User: What is the target, and where does the binder sit?

Advisor: It is a PTS EIIA type-2 domain-containing protein from Bacillaceae. The site combines helices and loops, with hydrophobic patches bordered by polar and charged side chains. All structures and binding effects here are predictions from modelled interfaces, not measurements.

User: Here is the target sequence: MDHLLFDASFVYLNQSIHTKKELLTALGTLMEASRCATSGYTQALLEREKDHPTGIPFQPTGVAIPHSNEAFIVKSKISLVTLRRPIYYEQMGTTNVFIPVSIIFLLGIKNDHAARKTVLTLLEKIQDHHFLSTIRSFSSPYEASRYLNKHVQNL

And the starting binder, an 88-residue miniprotein: MSRSREELIERFEELFRRFRREYRRRRRRRGGDDDDDEEFFEQKAREFMSLFRMVMRFLGDDEAVRRRARRIIGEVFAFLVLYQLQRQ

Binder F52 rests on target I56, P57 and F58, E75 grazes target L120, and L82 meets target R116. If we make F52L+E75V+L82F, do we lose affinity?

Advisor: Yes, predicted affinity falls sharply. No reliable bound arrangement emerges. Shrinking F52 may weaken its hydrophobic packing, but any of the three mutations could be responsible.

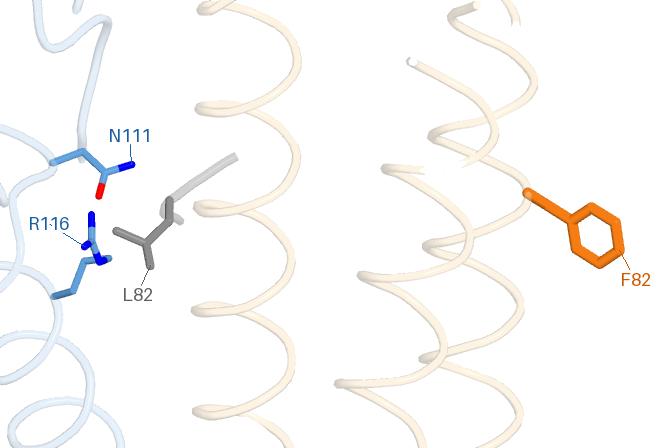
L82F overlaid on the earlier pose near target N111 and R116, with the old side chain gray, the new one orange and target residues blue. The close-ups each come from a single predicted structure, whose polar contacts are dashed; the description keeps to bonds found in a majority of the models.

User: Binder E42 and L80 only brush target H52 and M92, respectively. Does the E42H+L80M variant hold on more tightly?

Advisor: Seemingly yes, and this predicted gain makes it the best design so far. H42 now lies against target H52, and M80 against target M92. Both plausibly fill loose spots, though their contributions cannot be separated.

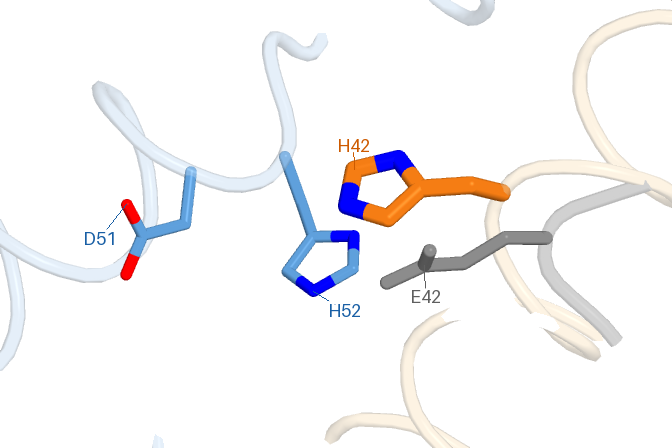
E42H beside target D51 and H52.

User: Binder R46 skims target G93, F77 nestles against target I56, M92 and L123, and A78 touches target L120. If we introduced R46H+F77W+A78I, should we expect improvement?

Advisor: No, expect a steep decline. The binder cannot be placed with confidence. Enlarging two neighbouring interface residues together may crowd the hydrophobic patch.

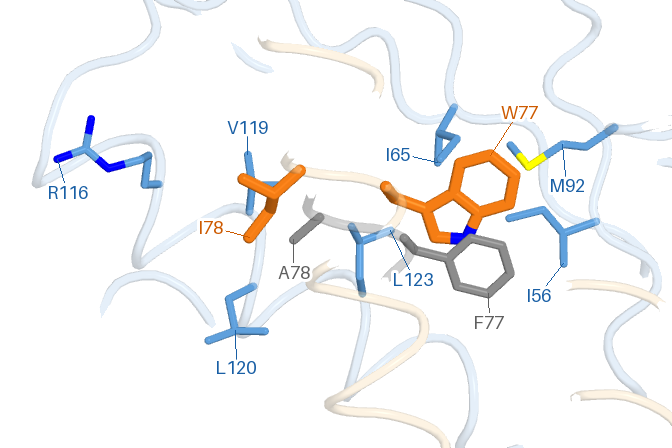
F77W+A78I overlaid on the earlier pose, near target I56, M92, L120 and L123.

User: Binder F77 has those same partners, and L82 leans on target N111 and R116. How does F77L+L82D affect the bound state?

Advisor: Its predicted stability is essentially unaltered, so neither mutation is kept. L77 reaches the same three residues, while D82 hydrogen-bonds to target N111 and forms a salt bridge with target R116. These polar bonds may merely replace the leucine's packing.

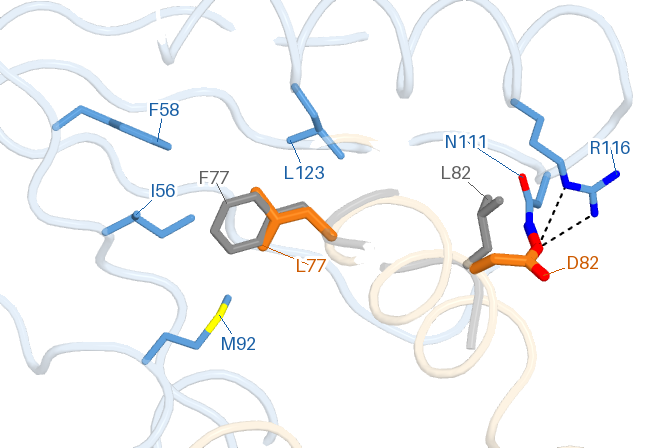
F77L+L82D among target I56, M92, N111, R116 and L123.

User: Binder R53 hardly reaches target Q91, while V81 sits against target H67 and L107. What is the expected effect of R53N+V81G?

Advisor: It is expected to diminish binding greatly. No dependable pose is found. Glycine removes the valine's packing and tends to destabilise helices, making V81G the likelier cause.

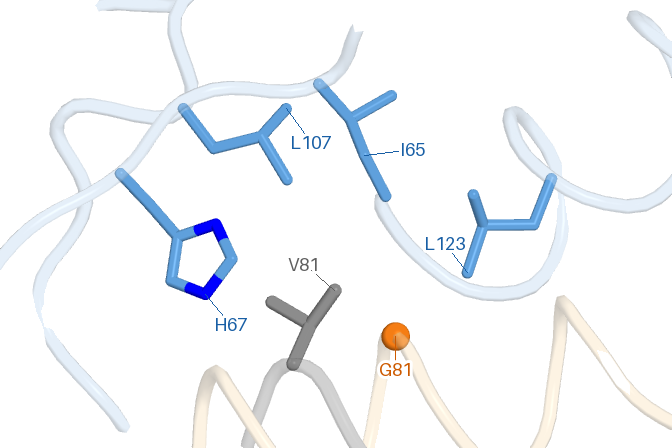
V81G near target I65, H67, L107 and L123.

User: Binder F77 contacts target I56, M92 and L123, and the backbone of R87 hydrogen-bonds to target R48. Does F77L+R87L cost us affinity?

Advisor: No, predicted affinity stays about level, and the best design so far stands. L77 keeps its partners. L87 retains the backbone bond, which needs no particular side chain, and adds another to target N69.

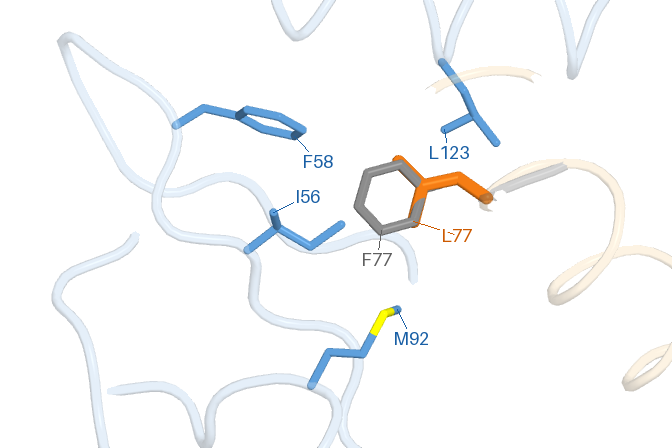
F77L among target I56, F58, M92 and L123.

User: Binder Y83 has no lasting target contact, unlike F77 in its hydrophobic patch. Does the F77L+Y83W variant grip more tightly?

Advisor: The predictions say yes, and it becomes the best design so far. L77 preserves the patch contacts, and W83 still makes no steady contact. Binder F48 and M49 newly meet target M92 and P57, but they also do so in F77L+R87L, so the contacts leave the gain unexplained.

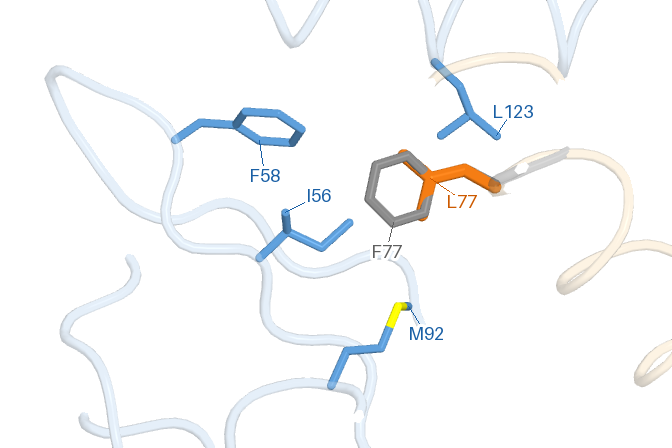
F77L beside target I56, F58, M92 and L123.

User: Binder A45 grazes target G93, and R71 forms a salt bridge with target E124. Should we expect A45P+R71D to improve the binder?

Advisor: No, expect a large decline. P45 reaches target M92, but proline disrupts helices, and D71 puts a negative charge beside target E124. Either could explain the loss.

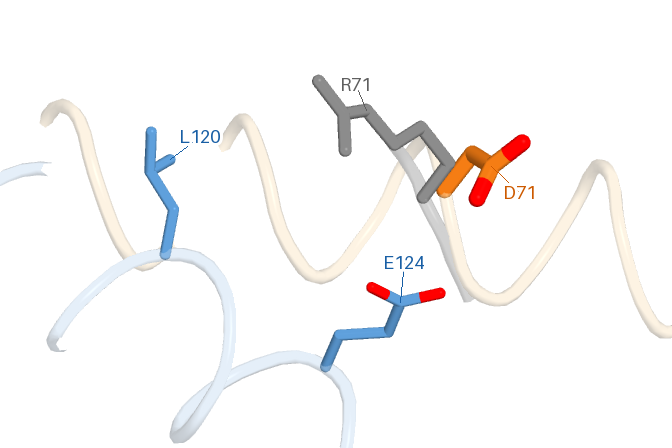
R71D near target L120 and E124.

User: Binder A45 skims target G93, M49 lies on target P57, Q91 and M92, and Q86 brushes target E70 and N111. What does A45G+M49Q+Q86F do to the bound state?

Advisor: It is predicted to be strongly destabilised. No trustworthy pose remains. Glycine may loosen the second helix, and glutamine may suit the hydrophobic contacts poorly.

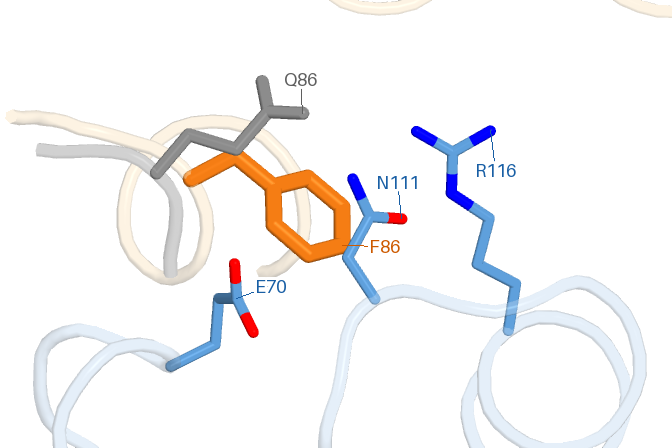
Q86F near target E70, N111 and R116.

User: Binder E38 hydrogen-bonds to target H52, A69 barely meets target Q127, and L77 touches target I56, M92 and L123. In brief, what should E38D+A69S+L77M do to binding?

Advisor: It is expected to have little effect and is not carried forward. D38 keeps the hydrogen bond, S69 stays marginal, and M77 settles against target F58, L123 and Q127. Position 77 appears to accept several hydrophobic shapes.

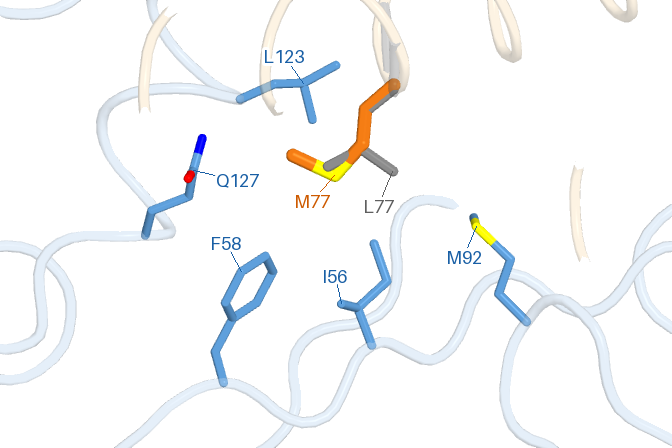
L77M among target I56, F58, M92, L123 and Q127.

User: Binder I73 rests on target Q127, and Q88 grazes target R48 and N69. If we make I73A+Q88E, do we lose affinity?

Advisor: Yes, predicted affinity drops substantially. A73 scarcely reaches target Q127, E88 remains peripheral, and binder Q84 loses a hydrogen bond to target R48. Lost isoleucine packing is a plausible cause.

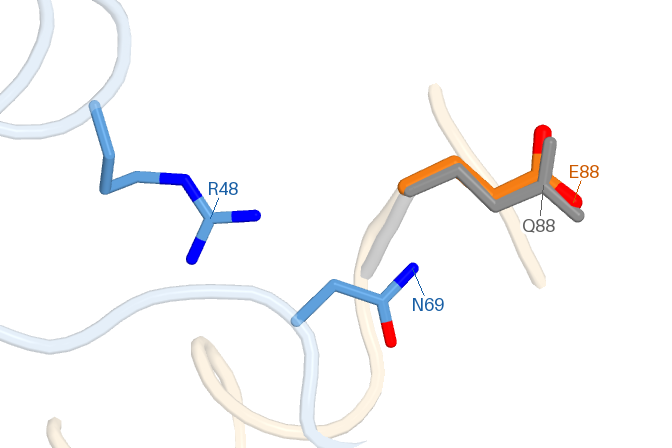
Q88E near target R48 and N69.

User: Binder A45 skims target G93, and M49 contacts target P57, Q91 and M92. Binder L85 touches target I109 and N111 and shares a backbone hydrogen bond with target E70. Does A45T+M49Y+L85Q hold on more tightly?

Advisor: Seemingly not; its modelled grip loosens greatly. T45 has no steady partner, and Y49 shifts to target M92 and G93. Q85 keeps the backbone bond and adds a hydrogen bond to the backbone of target I109, but binder F41, F48 and F52 each lose a contact. The added polarity may not repay that lost packing.

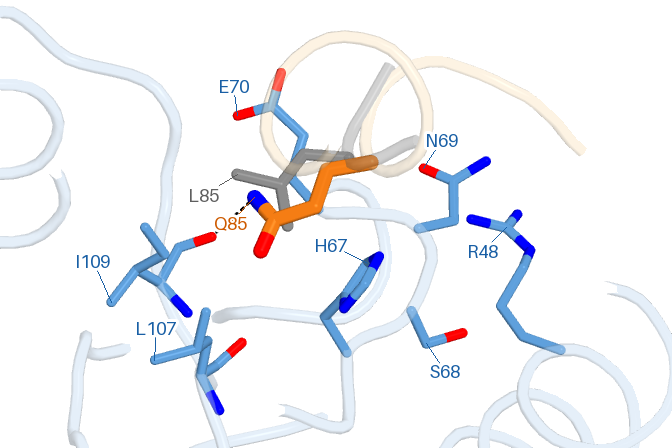
L85Q near target H67, E70 and I109.

User: Binder A78 touches target L120, and L85 meets target E70, I109 and N111. Would A78N+L85V be expected to improve things?

Advisor: No, expect a marked decline. N78 sets a polar amide against target L120. V85 keeps the backbone bond but trades target I109 and N111 for H67, and binder Q84 loses a hydrogen bond to target R48. Both positions may prefer a longer hydrophobic side chain.

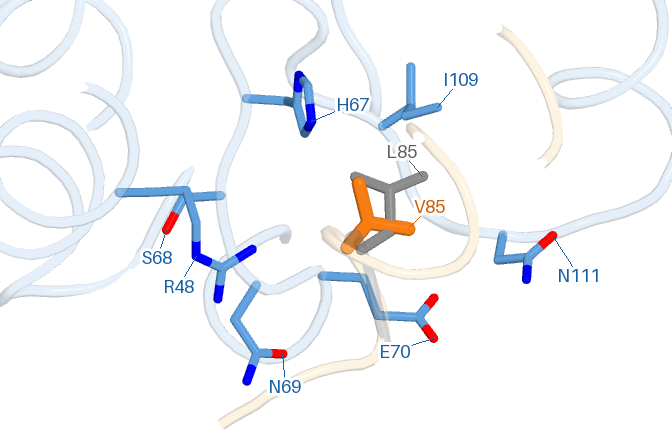
L85V near target H67, E70, I109 and N111.

User: Binder A45 grazes target G93, M49 lies on target P57, Q91 and M92, and A78 touches target L120. How would you characterise the impact of A45I+M49F+A78L on the bound state?

Advisor: It is predicted to be stabilised, giving a new best design so far. I45 reaches target M92, F49 lies against target I56 and F58, and L78 spans target V119 and L120. Together, these larger side chains probably cover the hydrophobic surface more fully.

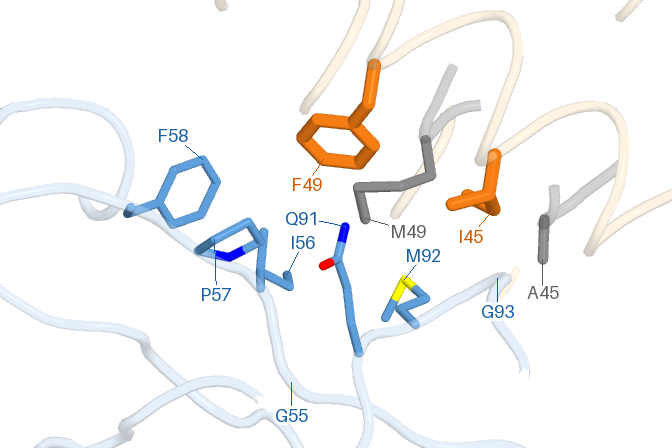
M49F+A45I near target I56, F58, M92 and G93.

User: Binder E75 leans on target L120, and L78 on target V119 and L120. What is the expected effect of E75K+L78V?

Advisor: It is expected to diminish binding considerably. K75 largely leaves target L120, and binder F49 loses target F58. V78 keeps both partners, but being shorter and less suited to helices, it may fit them less well.

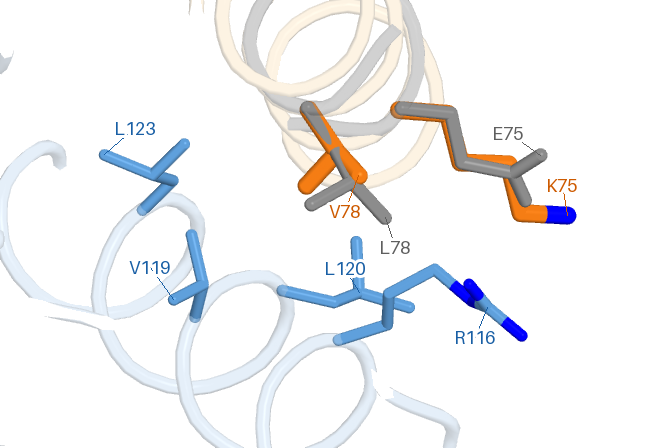
L78V+E75K near target R116, V119, L120 and L123.

User: Binder F16 has no stable target contact, while L82 meets target N111 and R116. Do we lose affinity with F16Y+L82E?

Advisor: No, predicted affinity is roughly kept, and the best design so far is unchanged. Y16 has no steady partner either. E82 retains both contacts and adds a salt bridge with target R116, whose benefit may be offset by stripping water from the charges.

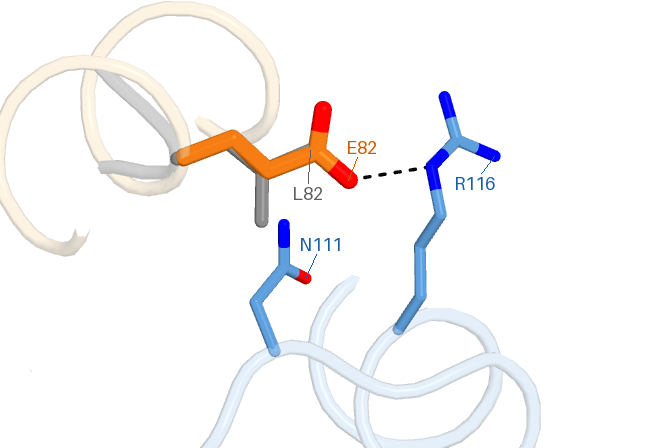
L82E beside target N111 and R116.

User: Binder L82 contacts target N111 and R116, and L85 touches target I109 while bonding to the backbone of target E70. Does L82E+L85P grip more tightly?

Advisor: Seemingly not; the predicted grip is far looser. E82 again pairs with target R116, but P85 loses both of the leucine's partners and only brushes target R48 and H52. Since L82E is tolerated alongside F16Y, suspicion falls on proline, which cannot donate a backbone hydrogen bond.

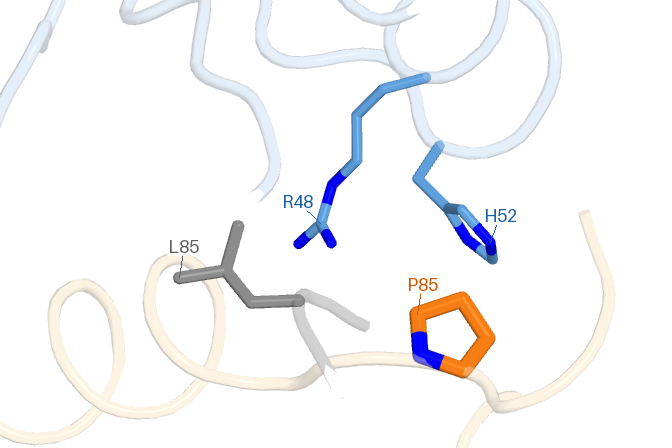
L85P near target R48 and H52, with the old binder overlaid on the new pose.

User: Which design is best overall?

Advisor: The one carrying E42H+A45I+M49F+F77L+A78L+L80M+Y83W. It is predicted to bind far better than the start, with a confidently modelled interface.

Its sequence is: MSRSREELIERFEELFRRFRREYRRRRRRRGGDDDDDEEFFHQKIREFFSLFRMVMRFLGDDEAVRRRARRIIGEVLLFMVLWQLQRQ

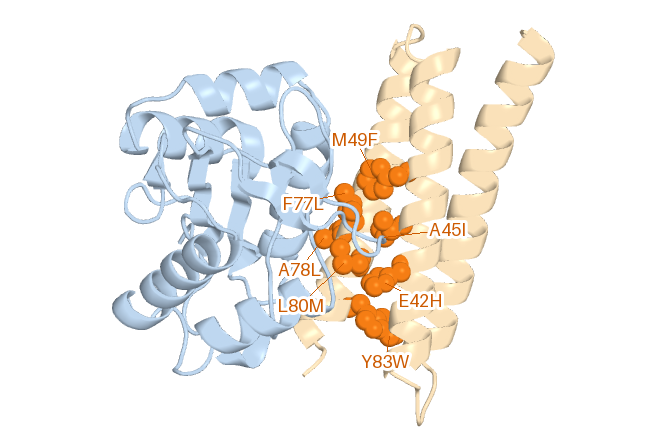
The final complex, with the target pale blue, the binder pale orange and side chains that differ from the start as orange spheres.

User: What does this target want from a binder?

Advisor: The predictions favor broad hydrophobic coverage, though the mutations come in groups, so individual preferences are inferred. Binder I45, F49, L77 and M80 cover target I56, F58, M92 and L123, with phenylalanine or methionine also tolerated at 77. Binder L78 covers target V119 and L120, V81 meets target H67 and L107, and I73 rests on target Q127.

Around this core, they favor binder R71 opposite target E124, Q84 bonding to target R48, and leucine at 85, touching target I109 with its backbone bonded to target E70. Binder position 82 accepts leucine or an acidic residue beside target R116.

They disfavor variants that put proline or glycine in the contacting helices, shorten binder residues 73, 81 or 85, place polar side chains on the hydrophobic patches, or set an acid against target E124.